The target is a DUF6854 domain-containing protein from Reyranella.

Target sequence: MTVTVVTRWTTPDAAASTAIAKRSKALWMKNGALDVRLNQIFTGPDTGNWLFIVVFADMAAYAKSFSTVSGSPDLQALLAENAKVGAVMHERMLLVGADI

Starting nanobody, numbered sequentially along the chain: DVQLVESGGGVVQPGGSLRLSCVASGYTLSNYEVGWYRQAPGKEREKVAHILFSTAIDYADSAKGRFTISRDESKNTVYLQMNSLRPEDTAAYYCRAASPDTFAVYWGQGTLVTVSS

Backbone model:
């Protein structure tokens, strides 16, 4: 069962936030992620918000990656840069894939 | 603020057992990733075990088969049961809680474990 982490963000500076997201992708890919994507919501209640999406093979892979990355200097630097840009994380969801 | 309090450390003989406790105040630990780390004098701090939810448990190789991490949600407490203790297990043991929602990380102040004859 894959595990997908979705965080929803707003930003006043899409170009700066996209650059930060690219570095964030590199961090998670180095730490066990199978895939990382950045999507902008095109329709619906949160139109214009951004989704940063990270995929892991299973819950164990996620937990190991999260344990390593949370509190790391690299993650703290990226979070600090987001804050300086004015980017705000509104939601974080952990999704467990169903077999279909 | 989340505060973490470790307890259960002490002096034991080789082959003995101890149960460490990590109690949180200010927040419920149920969705936090909680880990036990240790640091012997002159060495880097190393992970011993972690638990996320009730299903994502992992142990360092040095702890496998001897240590058990568990969570009691009713007491907002995470335990480390340490059996078959060896002199090389002597260290300060720290509880670490990390929020998956905010990425906030909290450390306890540590509890000393000494394994000596």
């Amino acid at each position: 069962m894959t595990v997908t982490v979705v965080t929803r963000w707003t930003t006043p500076d899409a170009a700066a936030s996209t650059a930060i997201a690219k570095r964030s992708k590199a961090l998670w890919m180095k730490n066990g992620a199978l895939d990382v994507r950045l999507n902008q919501i095109f329709t619906g209640p949160d139109t214009g918000n951004w989704l940063f999406i990270v995929v892991f093979a299973d819950m164990a892979a996620y937990a190991k990656s999260f344990s390593t990355v949370s509190g790391s200097p690299d993650l703290q630097a990226l979070l600090a840069e987001n804050a300086k840009v004015g980017a705000v994380m509104h939601e974080r969801m952990l999704l467990v894939g169903a077999d279909i | 603020d989340v505060q973490l309090v470790e307890s259960g450390g002490g002096v034991v003989q080789p082959g003995g057992s101890l149960r460490l406790s990590c109690v949180a105040s200010g927040y419920t630990l149920s969705n936090y990733e909680v880990g036990w780390y240790r640091q012997a004098p002159g060495k880097e701090r190393e992970k011993v075990a972690h638990i996320l939810f009730s299903t994502a448990i992992d142990y360092a190789d040095s702890a496998k088969g001897r240590f058990t991490i568990s969570r009691d949600e009713s007491k907002n407490t995470v335990y480390l049961q340490m059996n078959s203790l060896r002199p090389e297990d002597t260290a300060a043991y720290y509880c670490r809680a990390a929020s998956p929602d905010t990425f906030a990380v909290y450390w306890g102040q540590g509890t000393l474990v000494t394994v000596s004859s």

All structures and outcomes here are computed, not measured, with each effect drawn from a comparison of predicted interfaces.

## Variant 1: S99F

The binder's Ser99, in CDR3, only grazes the target's Phe66. The S99F variant's predicted engagement with the target fades, and the starting design remains the running best. The variant cannot be placed reliably on the target. A large ring may fit poorly here, though the contacts do not establish why.

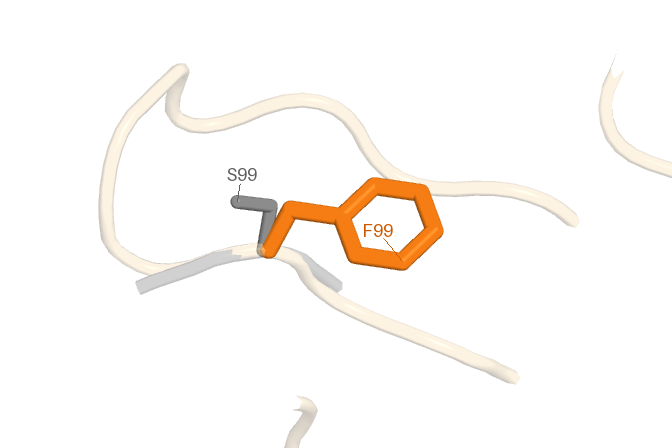
Close-up of S99F, with no target residue near enough to draw; close-ups show old side chains in gray, new ones in orange and target residues in blue. Dashes in these pictures mark polar contacts in a single prediction; only those that persist from model to model count as bonds in the text.

## Variant 2: F53S

In CDR2, the binder's Phe53 rests against the target's Met59 and Leu94. Basically, F53S pushes predicted binding downward, so the phenylalanine stays. No dependable complex emerges, probably because a small, polar serine cannot cover these two hydrophobic side chains.

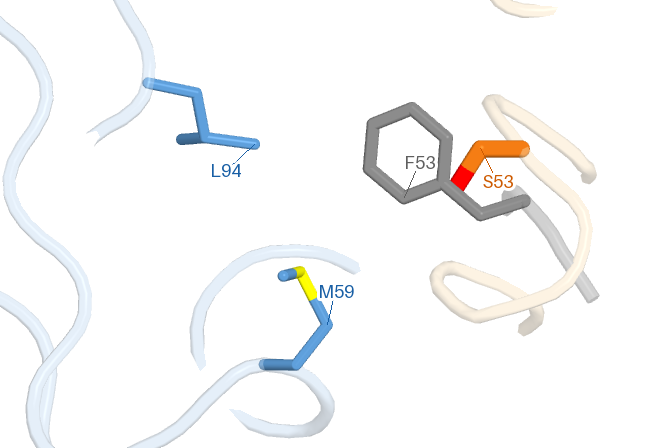
F53S with the target's Met59 and Leu94.

## Variant 3: E33H and P100G

The binder's Glu33, in CDR1, lies against the target's Phe66 and Ser67 and hydrogen-bonds to the serine. Its Pro100, in CDR3, touches Phe66 and forms a backbone hydrogen bond to the target's Arg92.

When E33H and P100G are applied, contact with the target is expected to weaken, and neither is kept. The binding geometry becomes uncertain. Histidine may disrupt the bond to Ser67, or glycine may loosen the loop, but the two effects cannot be separated.

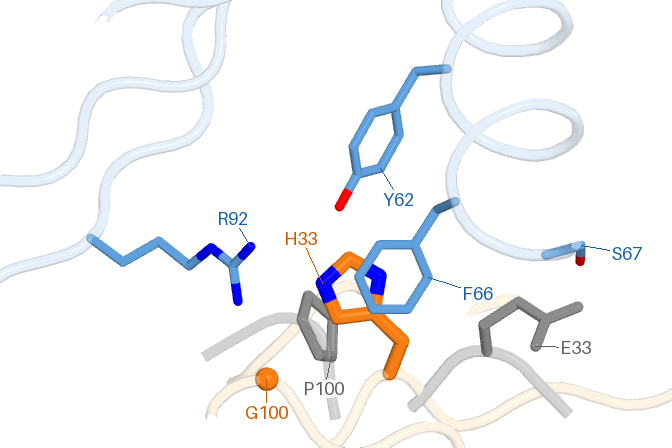
E33H and P100G with the target's Tyr62, Phe66, Ser67 and Arg92.

## Variant 4: A98Y and D101M

Within the binder's CDR3, Ala98 sits against the target's Phe66, while Asp101 brushes the target's Met89 and Arg92. With A98Y and D101M, modelled engagement declines, and the running best stands. The variant finds no well-defined position. Tyrosine could crowd the space beside Phe66, although methionine may share the blame.

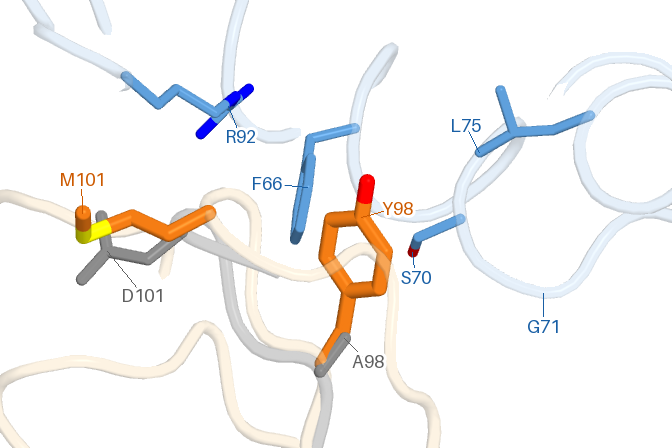
A98Y and D101M laid onto the earlier design's pose, with the target's Phe66, Ser70, Leu75 and Arg92.

## Variant 5: V105T

The binder's Val105, late in CDR3, leans on the target's Ser70. V105T moves predicted binding downward and is set aside. Its placement is unreliable. Threonine has nearly the shape of valine but trades a methyl for a hydroxyl, which suggests that a nonpolar surface suits this spot.

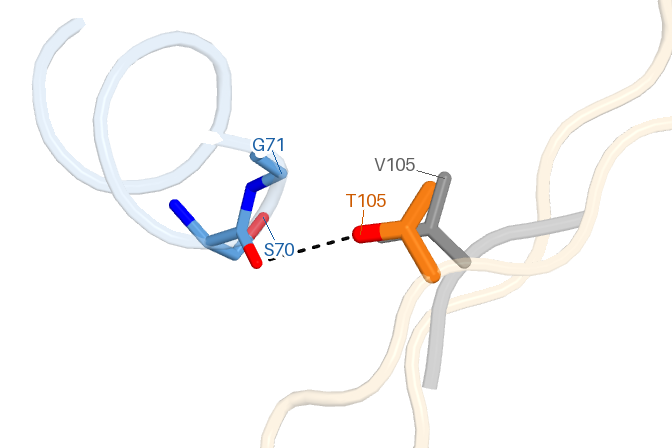
V105T with the target's Ser70 and Gly71.

## Variant 6: A98G

This swap removes the methyl group with which the binder's Ala98 meets the target's Phe66. With A98G in place, the predicted interaction weakens, so alanine is retained. The complex is poorly defined. Glycine likely gives up useful packing and makes CDR3 more flexible.

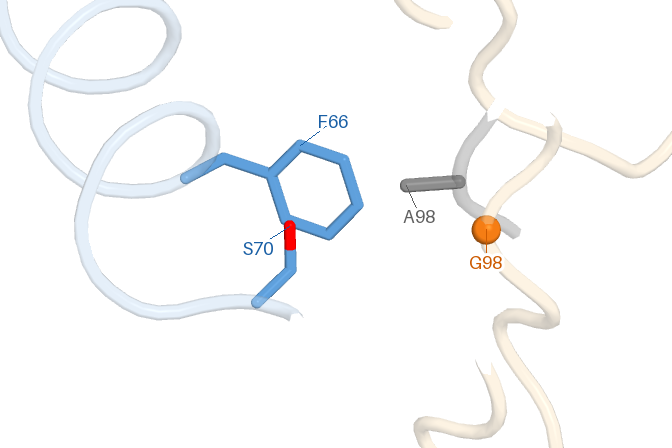
A98G with the target's Phe66 and Ser70.

## Variant 7: L52G and A56G

In the binder's CDR2, Leu52 covers the target's Tyr62 and Ala63, and Ala56 touches the target's Met59. The L52G and A56G variant's engagement is expected to fade, and both swaps are dropped. No clear binding mode remains. Removing both side chains plausibly strips hydrophobic cover from the target's helix, though their individual contributions are unknown.

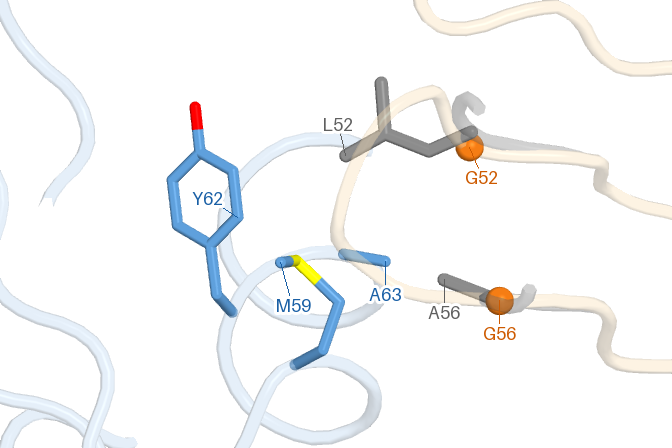
L52G and A56G laid onto the earlier design's pose, with the target's Met59, Tyr62 and Ala63.

## Variant 8: D101Y

The binder's Asp101 makes only glancing contact with the target's Met89 and Arg92. D101Y sends computed binding downward, leaving the running best unchanged. The variant has no trustworthy placement. Tyrosine may be awkward to accommodate, but such faint original contacts offer little explanation.

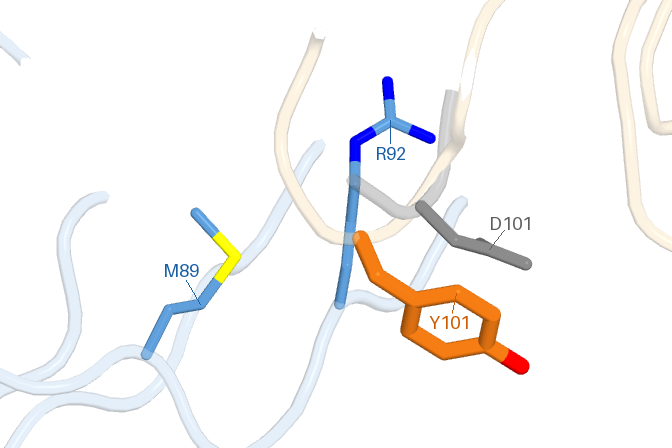
D101Y with the target's Met89 and Arg92.

## Variant 9: R96Q and A98V

The binder's Arg96, in CDR3, hydrogen-bonds to the backbone of the target's Ser67 and Ser70, and to the Ser70 side chain. Nearby, the binder's Ala98 meets the target's Phe66.

When R96Q and A98V are applied, predicted contact weakens, and the starting design still leads. Where the variant sits is uncertain. The shorter, neutral glutamine may fail to reproduce arginine's bonds, but valine's added bulk could also matter.

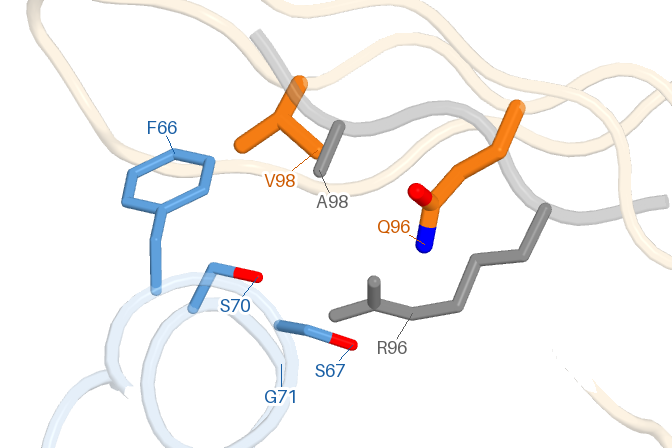
R96Q and A98V with the target's Phe66, Ser67, Ser70 and Gly71.

## Variant 10: S99D and D101L

Both binder positions have only a light hold: Ser99 on the target's Phe66, and Asp101 on its Met89 and Arg92. With S99D and D101L, predicted engagement intensifies greatly, and this variant becomes the running best.

Asp99 still just skims Phe66. Leu101, however, lies against Arg92 and makes a backbone hydrogen bond to it, while Pro100 loses its own. The binder's His50, in CDR2, also gains contact with the target's Lys64. Leucine can suit the hydrocarbon stretch of an arginine side chain, and the pair may reshape the loop favorably. Neither swap is tested alone, so the credit belongs to the pair.

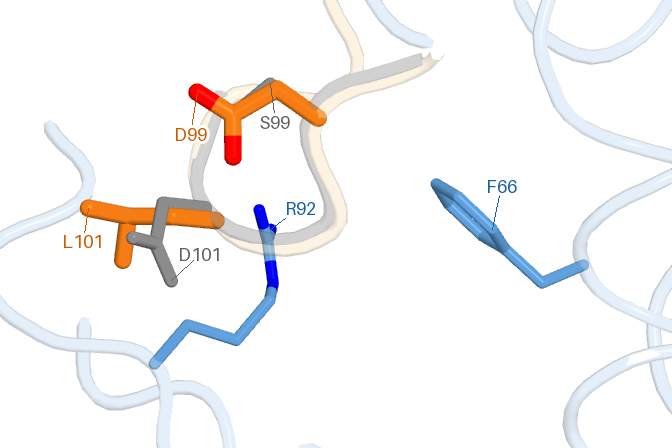
S99D and D101L with the target's Phe66 and Arg92.

## Variant 11: F103L

In the new running best, the binder's CDR3 residue Phe103 nestles among the target's Trp28, Phe66, Leu75, Leu79 and Arg92. Basically, F103L drives predicted binding sharply downward, and it is discarded. No reliable complex is found. Leucine is hydrophobic too, but probably lacks the reach and flat face needed to fill this pocket.

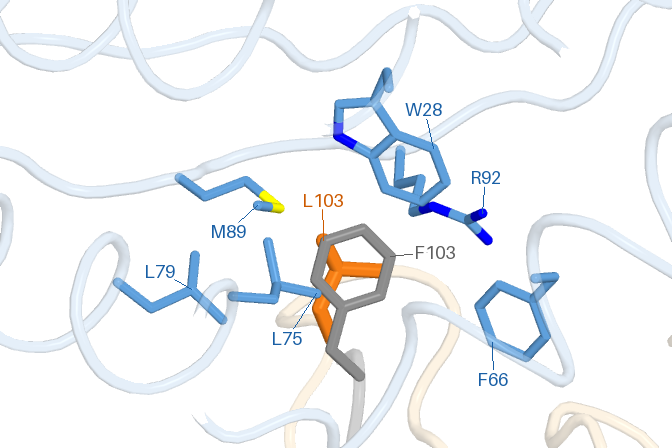
F103L with the target's Trp28, Phe66, Leu75, Leu79, Met89 and Arg92.

## Variant 12: A98V and F103Y

The binder's Ala98 touches the target's Phe66, and its Phe103 occupies the adjoining pocket. When A98V and F103Y are applied, contact is expected to weaken greatly, so neither is carried forward.

Tyr103 keeps the ring's neighbors and adds a hydrogen bond to the target's Arg92. Val98 touches Phe66 and reaches the target's Ser70, which the binder's Val105 no longer contacts. The binder's His50 gains a hydrogen bond to the target's Ser67. These contacts do not explain the decline. Burying a hydroxyl or accommodating valine may cost more than the new bonds return.

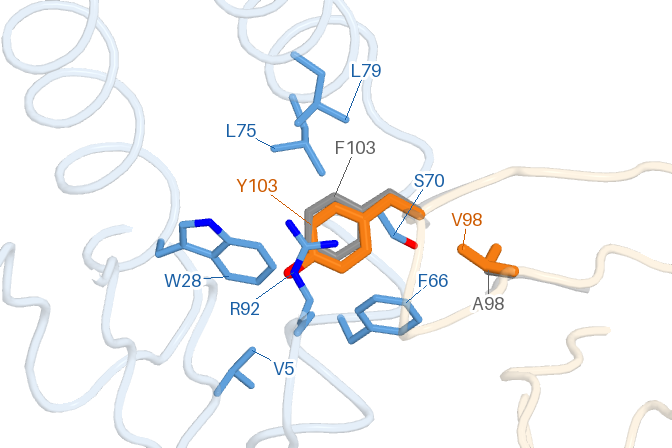
A98V and F103Y with the target's Trp28, Phe66, Ser70, Leu75, Leu79 and Arg92.

## Variant 13: L101F and F103L

The binder's Leu101 holds the target's Arg92 through packing and a backbone hydrogen bond, while its Phe103 fills the pocket at the target's Trp28. The L101F and F103L variant's predicted engagement falls steeply, and the running best stands.

Phe101 touches the target's Glu91 and Arg92 but lacks the hydrogen bond. Leu103 meets the target's Phe66, Leu79 and Arg92 but misses Trp28 and Leu75, suggesting an underfilled pocket. Since F103L is already very costly alone, the effect of L101F remains unclear.

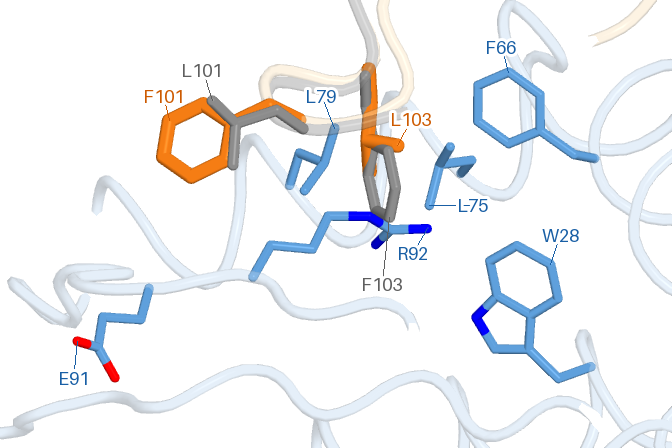
L101F and F103L with the target's Trp28, Phe66, Leu75, Leu79, Glu91 and Arg92.

## Variant 14: E33D

The binder's Glu33 rests on the target's Phe66 and Ser67 and hydrogen-bonds to the latter. E33D pushes modelled binding far downward, so glutamate stays. The variant cannot be positioned with confidence. Aspartate keeps the charge but is one methylene shorter, so reach likely matters here.

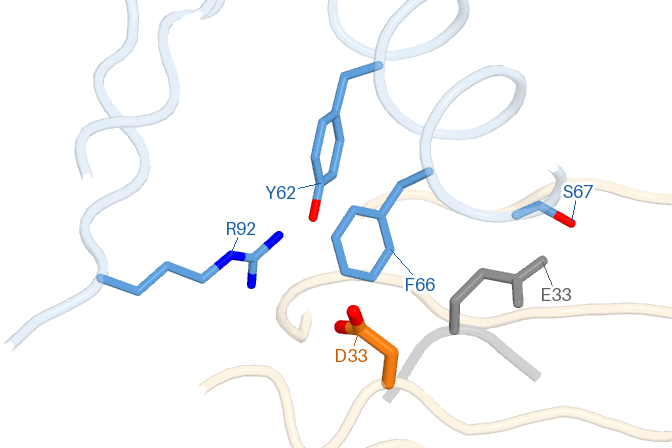
E33D with the target's Tyr62, Phe66, Ser67 and Arg92.

## Variant 15: P100I

In the running best, the binder's Pro100 touches only the target's Phe66. When P100I is applied, contact is predicted to strengthen, and the variant becomes the running best.

Ile100 spans the target's Tyr62 and Phe66. The binder's Glu33 gains contact with the target's Ala63 and shifts its hydrogen bond to the Ser67 backbone. Meanwhile, the binder's Leu101 stops packing against Arg92, and its Phe103 loses the target's Leu79. Broader hydrophobic cover of the two aromatic rings plausibly outweighs these losses.

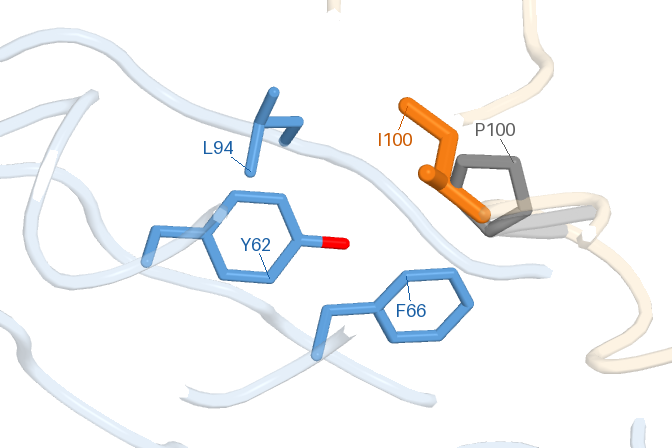
P100I with the target's Tyr62, Phe66 and Leu94.

## Variant 16: T102I and F103I

In the binder's CDR3, Thr102 just reaches the target's Arg92, and Phe103 sits among its Trp28, Phe66, Leu75 and Arg92. With T102I and F103I, predicted engagement drops sharply, and both are rejected. No settled binding mode appears. Loss of the aromatic ring is the likely cause, given the F103L result, though T102I may contribute.

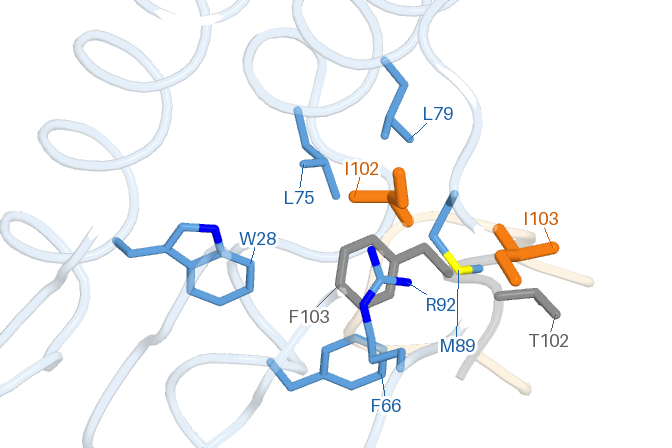
T102I and F103I laid onto the earlier design's pose, with the target's Trp28, Phe66, Leu75, Leu79, Met89 and Arg92.

## The final design

The best design overall is variant 15, carrying S99D, P100I and D101L. Its interface is modelled with confidence, and it is predicted to bind far better than the start.

Final sequence: DVQLVESGGGVVQPGGSLRLSCVASGYTLSNYEVGWYRQAPGKEREKVAHILFSTAIDYADSAKGRFTISRDESKNTVYLQMNSLRPEDTAAYYCRAADILTFAVYWGQGTLVTVSS

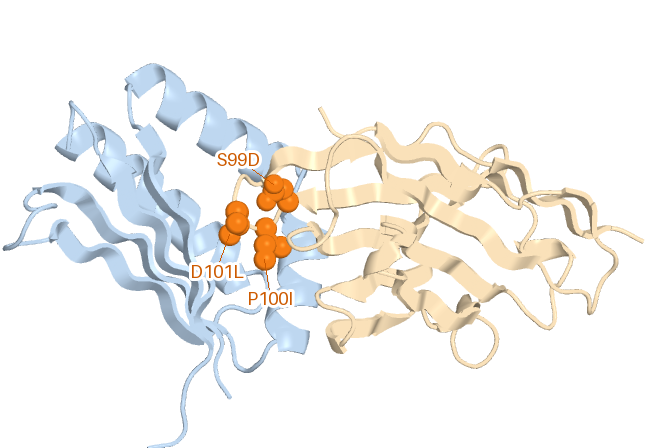
The final complex, with the target in pale blue, the binder in pale orange and the changed side chains as orange spheres.

## What this target wants

The predictions favor hydrophobic cover of a largely helical surface centered on the target's Phe66. Binder position 103 suits phenylalanine, seated among the target's Trp28, Phe66, Leu75 and Arg92. Position 100 suits isoleucine over the target's Tyr62 and Phe66, with a compact alanine at 98 and a nonpolar valine at 105. In CDR2, the binder's Phe53 covers the target's Met59 and Leu94, flanked by Leu52 and Ala56.

Polar contacts complete the modelled interface. The binder's long Glu33 and framework Lys47 bond to the target's Ser67, its Arg96 to Ser70, and its Leu101 backbone to Arg92. Leu101 is favored together with Asp99.

The predictions argue against shortening the binder's Glu33, replacing Phe103, putting polar residues at 53 or 105, stripping contact residues to glycine, or adding rings at 99 or 101. Even conservative swaps can be costly here, and extra hydrogen bonds do not guarantee better predicted binding.